Sequential edits to a minibinder against a Bacillus DUF2247 family protein

Target sequence: MKITLNTFKVHHVNYDWKTLYVGLKQEWINKIEVMNYAVEYLMNHPVVQQEEILELAWGDKDEIEEAILNIIRVEENSFYAIEKRKWRYVILLEVKSKYSDHATELLGKLAEVYADMNYPEDMEDFIHYQPSNNRCNSCLYFYEKNINGLCNLFQDFLVKEKQNIQNGLPL

Starting binder sequence: DDDDRRSESSDDIEALVELLEWLFEFVKKKLKKDGDIDDEEIKRMLKVLLKIAEKLFEVIIELIEEND

Predicted structure:
């Protein structure tokens, strides 16, 4: 799944250098999105004239993560967990947007995000793996009946997570 | 109030012009230091300049429309 600056814009989630740093470090975005953000930053802050930002804007920087840290000028530990939570929220919104019509596939993608985020306890209530054996018709029946309940728990989680992001809560 | 609004729009135009001037000076400095810049590097620099110039023209057009 491809995450871009437009993904944040569509879902109305704010982003800045800290967000880009974490996204790049976790490999959720690529260098091109950092270049695009550098251009956006220059246009929105034309008085701030830093050569490192220009070098990022035209892709002339080899150590992109270090350059971003120099721009931020705060310790990584002060923002990493907060921004990682914001990233989880945006990824989950994009997954919902992409798979909302396919509940079984949606739940499978949620399990992938759960694993990628190192099994956070706050997602456990709606994570469910499809039964593996086609010989159990009653297992399939219970799984299908439970799907709507899990999707409702996921929706409730997103509503709560929006508030958590607004309050700057870390993962 | 109108003078403050025009002053703010004029300040925005001035800031963008200064940004463009800075970008041109940085390109000149880079050409002197690094010797030859290849075509792809020139393209990237022009793309950045074009995006900022587009913003400048949008601000100028908005100012003209407000004064009409």
């Amino acid at each position: 799944m491809k995450i871009t600056l437009n993904t944040f814009k569509v879902h109305h989630v704010n982003y800045d250098w800290k967000t880009l740093y974490v996204g790049l470090k976790q490999e959720w975005i690529n260098k091109i999105e950092v270049m695009n953000y550098a251009v956006e930053y220059l246009m929105n802050h034309p008085v701030v004239q830093q050569e490192e930002i220009l070098e990022l804007a035209w892709g002339d920087k080899d150590e992109i993560e270090e350059a971003i840290l120099n721009i931020i000028r705060v310790e990584e530990n002060s923002f990493y967990a907060i921004e990682k939570r914001k990233w989880r929220y945006v990824i989950l919104l994009e997954v919902k947007s992409k798979y909302s019509d396919h509940a079984t596939e949606l739940l499978g993608k949620l399990a992938e995000v759960y694993a990628d985020m190192n099994y956070p306890e706050d997602m456990e209530d709606f994570i469910h793996y499809q039964p593996s054996n086609n010989r159990c018709n009653s297992c399939l029946y219970f799984y299908e009946k439970n799907i709507n309940g899990l999707c409702n728990l996921f929706q409730d989680f997103l509503v709560k997570e929006k508030q958590n992001i607004q309050n700057g809560l870390p993962l | 109030d109108d003078d403050d609004r025009r002053s703010e729009s004029s300040d925005d135009i001035e800031a963008l012009v200064e940004l463009l001037e800075w970008l041109f000076e940085f390109v000149k400095k880079k050409l002197k230091k690094d010797g030859d810049i290849d075509d792809e590097e020139i393209k990237r620099m022009l793309k950045v300049l074009l995006k900022i110039a587009e913003k400048l023209f949008e601000v100028i057009i908005e100012l003209i429309e407000e004064n009409d």

All structures and outcomes described here were computed, not measured.

Design 1 put glutamine in place of Arg44, glutamate in place of Lys51 and threonine in place of Lys55, all in the binder's second helix. Arg44 had packed against target Trp58 and hydrogen-bonded to its backbone, while the lysines had touched target Val39 and Met43, respectively. The combination was predicted to be unfavorable to binding, and the starting binder remained the current lead. No reliable pose emerged, leaving the cause unresolved.

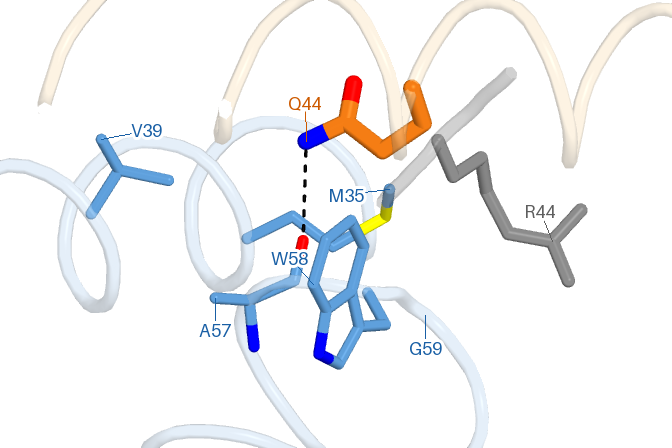
Glutamine (orange) in place of Arg44 (gray), with target residues including Val39 and Trp58 in blue. These views use one predicted model apiece and draw its polar contacts as dashes; a bond that most other predictions lack is treated as absent in the text.

Design 2 put threonine in place of Phe26, a first-helix residue against target Glu51, Leu54 and Trp58, and leucine in place of Glu41, a second-helix residue near target Asp60. Predicted binding was far better, and this became the current lead. Thr26 retained Glu51 and Leu54, Leu41 packed against Asp60, and binder Lys30 reached Trp58. Relief of like-charge repulsion may have helped, although the edits were not separated.

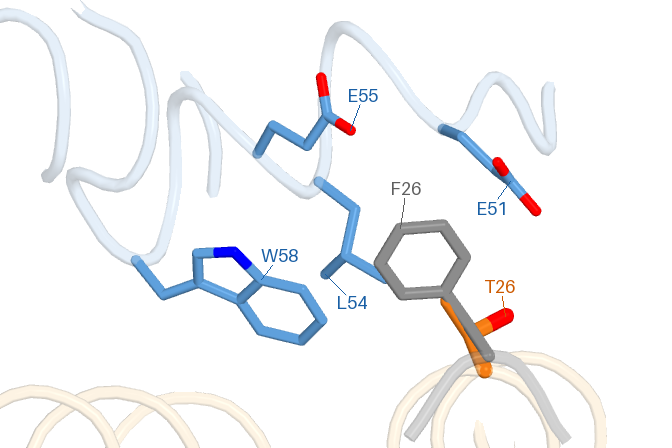
Threonine in place of Phe26, with target Glu51, Leu54 and Trp58.

Design 3 put isoleucine in place of Val48, which sat in the second helix against target Val39, Ala57 and Trp58. The edit appeared to compromise modelled binding and was dropped. Isoleucine kept those partners and binder Arg44 gained a hydrogen bond to the Ala57 backbone, but binder Leu19 lost target Leu42. The extra carbon may have shifted a snug fit.

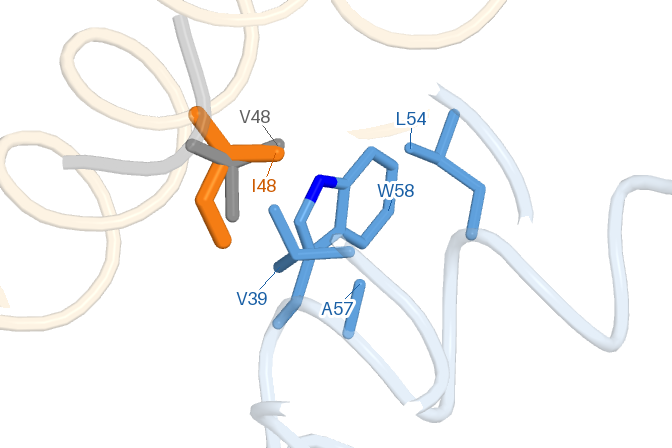
Isoleucine in place of Val48, with target Val39, Ala57 and Trp58.

Design 4 put arginine in place of Lys29, a first-helix residue without a steady target contact in the current lead. The target was expected to be bound about equally well, and lysine stayed. Arginine formed a salt bridge with target Glu51, while binder Val27 lost its packing on Trp58. Exposed salt bridges often add little, because water competes for both charges.

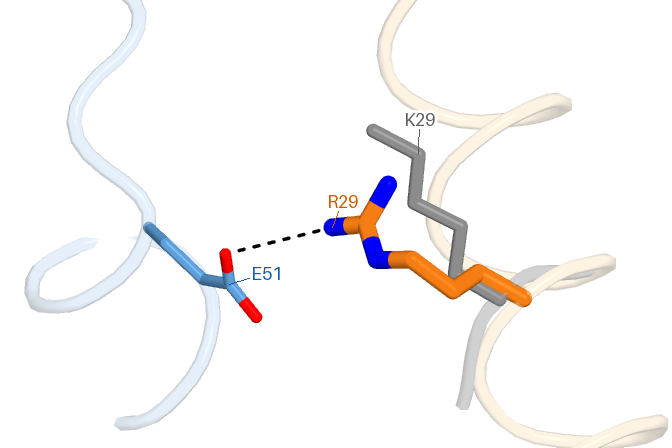
Arginine in place of Lys29, with target Glu51.

Design 5 put alanine in place of Leu41, which lay against target Asp60. The predicted hold on the target was looser, and leucine was retained. Alanine made no steady contact, and binder Leu19 lost target Leu42. Leucine therefore seemed to contribute packing beyond simply lacking a negative charge.

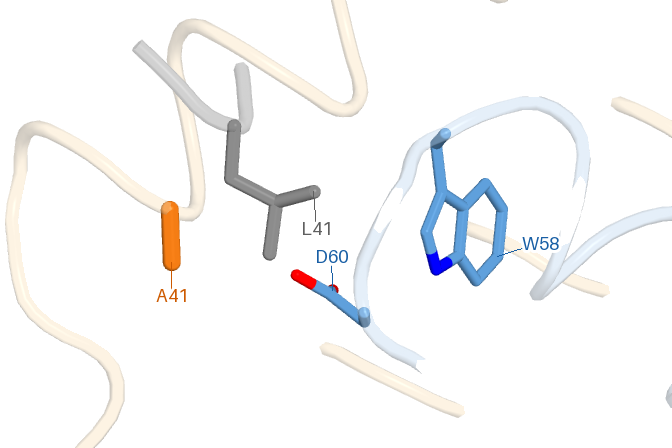
Alanine in place of Leu41, with target Trp58 and Asp60.

Design 6 put valine in place of Leu19 and isoleucine in place of Lys30, both in the first helix. Leu19 had touched target Leu42 and Pro46; Lys30 had packed on Trp58 and paired with Asp60. The interaction was strongly disfavored in the prediction, and both edits were discarded. The pose was uncertain, but shorter reach at 19 or lost charge at 30 could have been responsible.

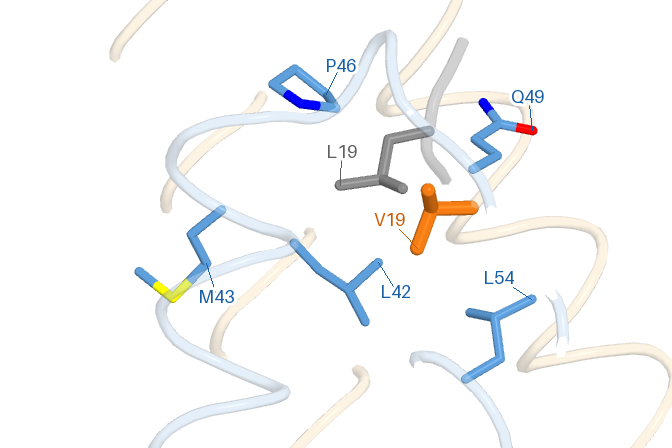
Valine in place of Leu19, with target Leu42 and Pro46.

Design 7 put alanine in place of Val17, a first-helix residue with no stable target partner. This seemed inconsequential for predicted binding and was not adopted. Alanine likewise made no steady contact, consistent with a position outside the interface.

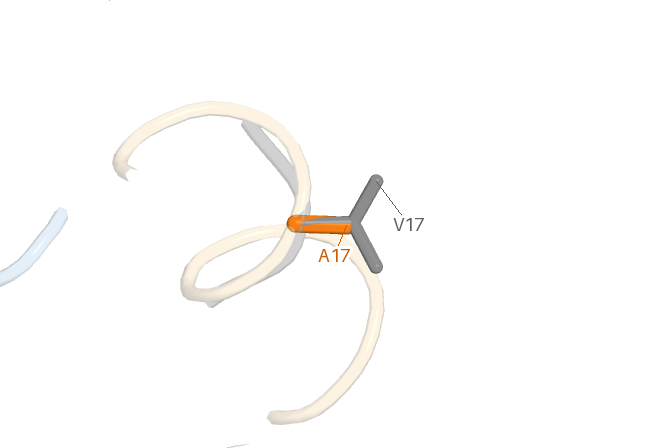
Alanine in place of Val17, with no target residue close enough to be drawn.

Design 8 put methionine in place of Arg44, which hydrogen-bonded to the backbone of target Trp58, and tyrosine in place of Val48, which touched target Val39, Ala57 and Trp58. The binder was predicted to bind far worse, and the current lead stood. No dependable pose resulted. Methionine cannot donate that hydrogen bond, and tyrosine may have been too bulky.

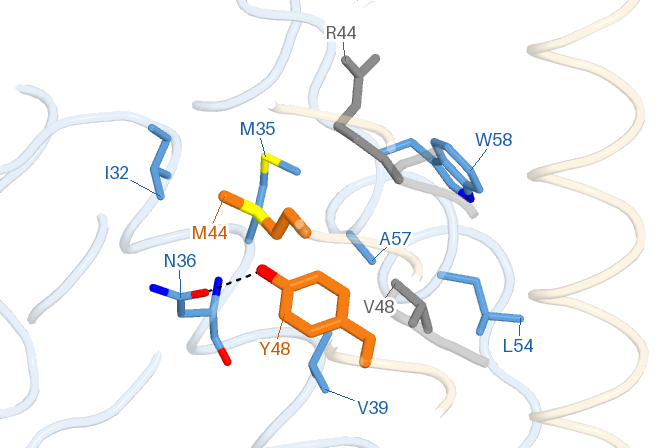
Tyrosine in place of Val48 and methionine in place of Arg44, with target Met35, Val39, Ala57 and Trp58.

Design 9 put tyrosine in place of Met45 and leucine in place of Val48, second-helix residues that both contacted target Trp58. The pair appeared to compromise computed binding severely and was set aside. The binder could not be placed with confidence; crowding around Trp58 by either larger side chain was a possible cause.

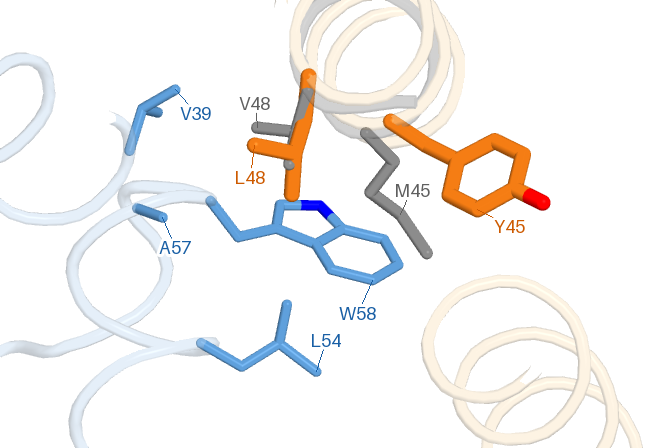
Leucine in place of Val48 and tyrosine in place of Met45, with target Val39, Ala57 and Trp58.

Design 10 put aspartate in place of Glu18, which grazed target Gln49 from the first helix, and asparagine in place of Arg44, which engaged target Trp58. The target was expected to be bound better, and both edits entered the current lead. Asp18 still only grazed Gln49, and Asn44 preserved the packing and backbone hydrogen bond at Trp58. These unchanged contacts did not explain the gain.

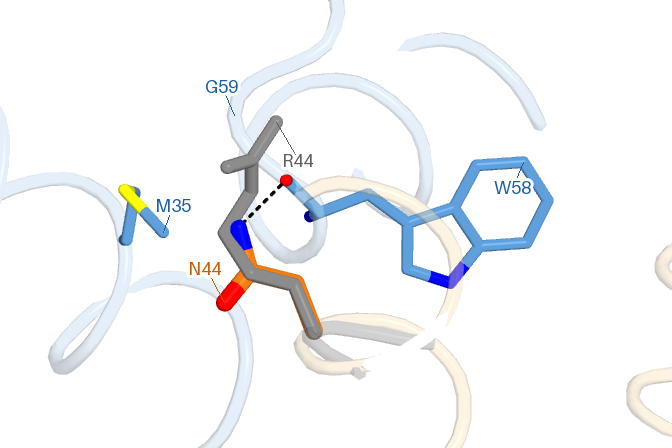
Asparagine in place of Arg44, with target Met35, Trp58 and Gly59.

Design 11 put alanine in place of Val27, a first-helix residue that now only brushed target Trp58. The modelled hold was tighter, and the edit was carried forward. Although smaller, alanine packed against Trp58, perhaps by letting the helix approach more closely. Alanine also favors helices more than valine does.

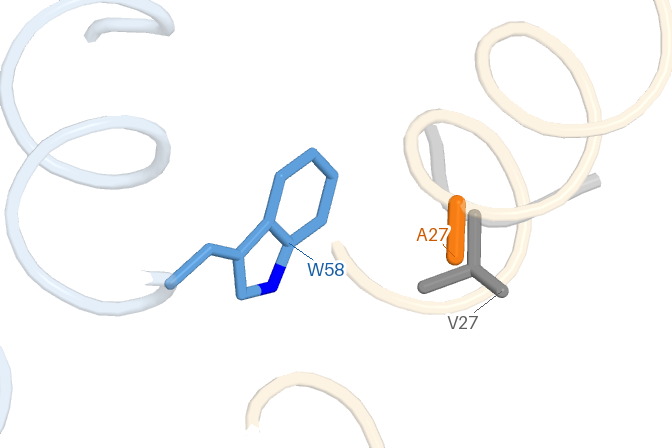
Alanine in place of Val27, with target Trp58.

Design 12 put glutamate in place of Leu41, by then against target Trp58 and Asp60, and alanine in place of Val48, against target Val39, Ala57 and Trp58. The predicted interaction was heavily disfavored, and neither edit was kept. Glu41 restored the like charge beside Asp60, Ala48 touched only Trp58, and binder Asn44 lost its hold on Trp58. Repulsion and underpacking probably outweighed new contacts with target Val39, Met43 and Pro46.

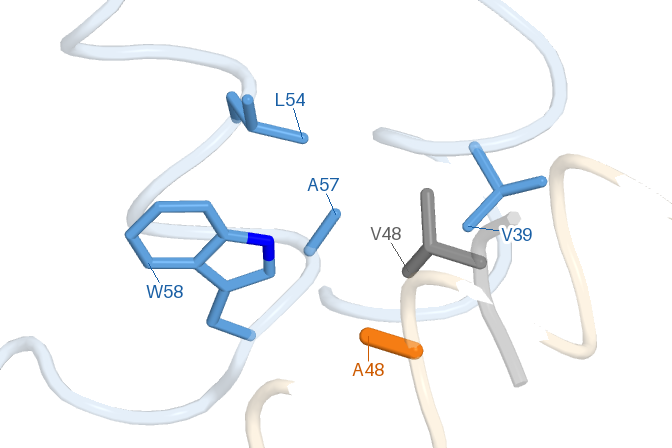
Alanine in place of Val48, with target Val39, Ala57 and Trp58.

Design 13 put arginine in place of Leu41, the neighbor of target Trp58 and Asp60. This was predicted to be unfavorable, and leucine stayed. Arginine formed a salt bridge with Asp60 but no longer packed on Trp58, although binder Thr26 reached that ring. Nonpolar packing here apparently counted for more than a complementary charge.

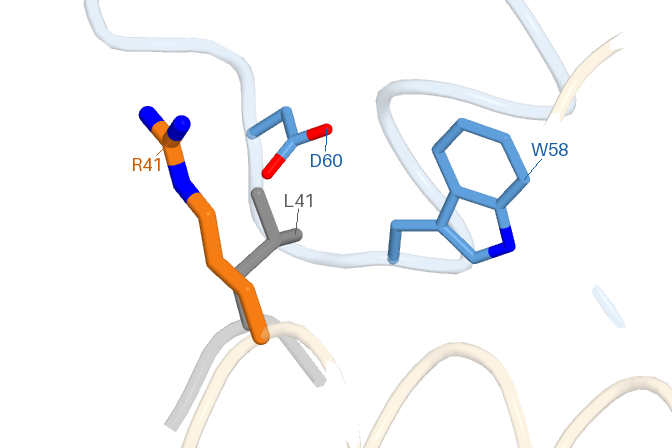
Arginine in place of Leu41, with target Trp58 and Asp60.

Design 14 put isoleucine in place of Leu23, which touched target Leu54 from the first helix, with valine in place of Ile52 and phenylalanine in place of Lys55, both against target Met43 from the second. Binding was predicted to be better, and this became the current lead. Each position kept its partner, while binder Leu16 gained target Pro46 and binder Thr26 gained Trp58. An aromatic ring suits methionine, but no edit could be credited alone.

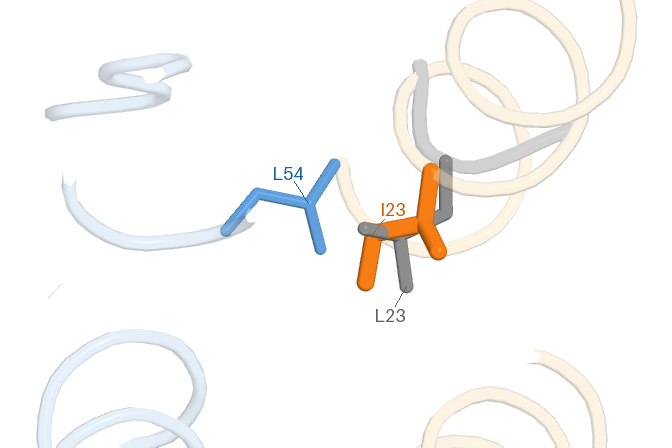
Isoleucine in place of Leu23, with target Leu54.

Design 15 put tryptophan in place of Asp18, at the fringe of target Gln49, and leucine in place of Lys30, which contacted target Trp58 and Asp60. The edits appeared to weaken modelled binding greatly and were dropped. No trustworthy pose was found. As in design 6, position 30 could no longer pair with Asp60, though the bulky tryptophan may also have interfered.

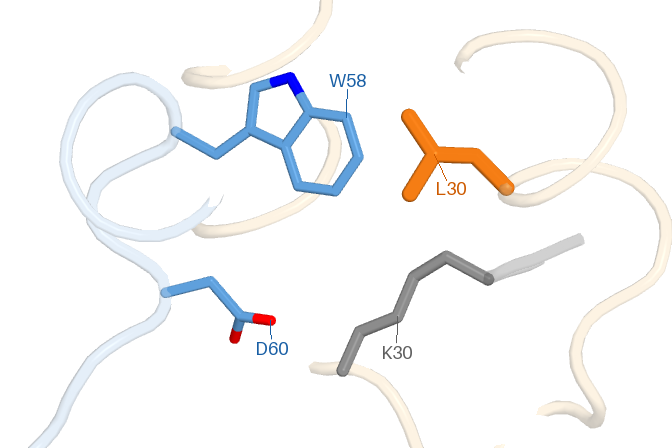
Leucine in place of Lys30, laid onto the earlier design's pose, with target Trp58 and Asp60.

Design 16 put phenylalanine in place of Leu41, against target Trp58 and Asp60, and isoleucine in place of Phe55, against target Met43. The target was expected to be bound far worse, and the current lead was unchanged. Both positions kept their partners and binder Leu16 lost target Pro46, which hardly explained so large a drop. Side-chain shape may have mattered at either site.

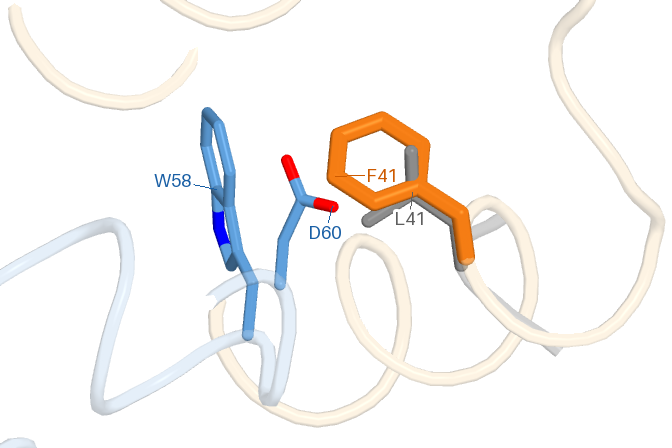
Phenylalanine in place of Leu41, with target Trp58 and Asp60.

Design 17 put histidine in place of Asp18, which skimmed target Gln49, and leucine in place of Trp22, which spanned target Gln49, Gln50, Glu51 and Leu54 from the first helix. The predicted hold was much looser, and the pair was discarded. The pose was unresolved. Leucine probably could not cover the same surface as the broad indole ring, although histidine's part was unknown.

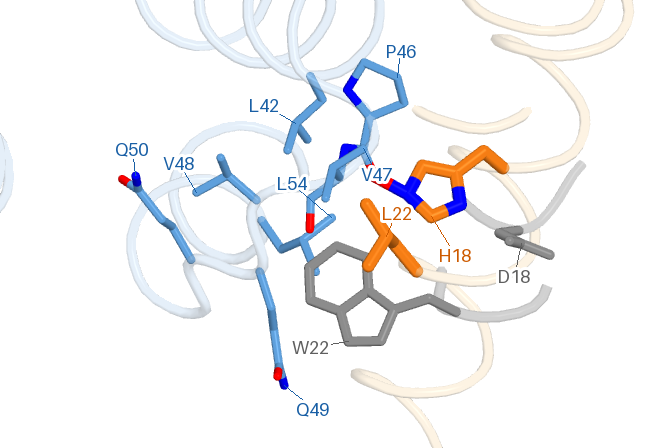
Leucine in place of Trp22 and histidine in place of Asp18, with target Gln49, Gln50 and Leu54.

Design 18 put glutamine in place of Leu19, against target Leu42 and Pro46, and histidine in place of Asn44, against target Trp58. The computed interaction was strongly disfavored, and neither edit was retained. Gln19 left Leu42 and hydrogen-bonded to target Gln49 and the backbone of target Val48. His44 touched target Met35 and moved its hydrogen bond to the Ala57 backbone. Binder Ala15 lost Pro46, binder Thr26 and Leu41 lost Trp58, and binder Asp34 approached the like-charged Asp60. The new hydrogen bonds apparently did not repay the lost packing.

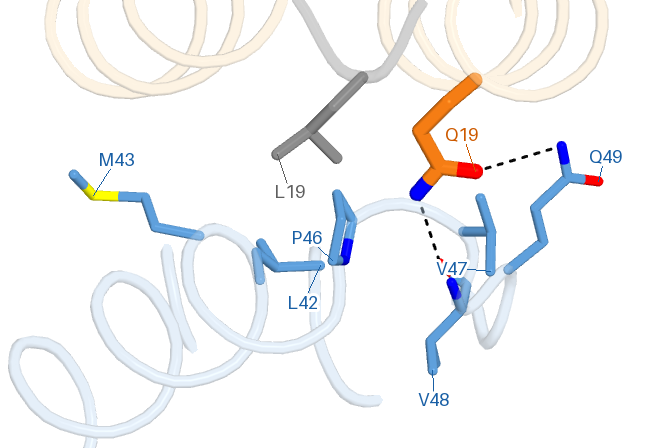
Glutamine in place of Leu19, with target Leu42, Pro46, Val48 and Gln49.

The best overall was design 14, which accumulated the edits of designs 2, 10, 11 and 14. It had a confidently modelled interface and was predicted to bind far better than the starting binder.

Final binder sequence: DDDDRRSESSDDIEALVDLLEWIFETAKKKLKKDGDIDDELIKNMLKVLLKVAEFLFEVIIELIEEND

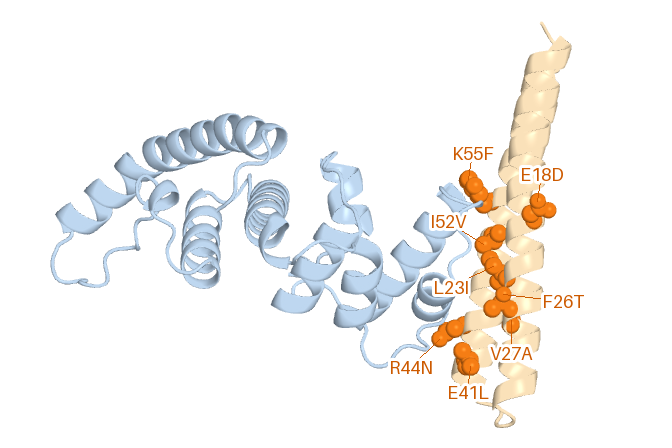
The final complex, with the target pale blue, the binder pale orange and side chains that differ from the start as orange spheres.

The predictions favored close, largely nonpolar packing around target Trp58, supplied by binder Thr26, Ala27, Lys30, Leu41, Asn44, Met45 and Val48. Single edits supported a small residue at 27, valine over isoleucine at 48, and leucine over alanine or arginine at 41. Evidence from combined edits was less direct, but pointed to a positive charge at 30 for target Asp60 and a compact hydrogen-bond donor at 44 for the Trp58 backbone. Elsewhere, the favored binder placed Leu19 on target Leu42 and Pro46, Trp22 and Ile23 on target Leu54, and Val52 and Phe55 on target Met43. The predictions argued against negative charge near Asp60, resizing position 48, shrinking Trp22, and trading nonpolar packing for salt bridges or hydrogen bonds.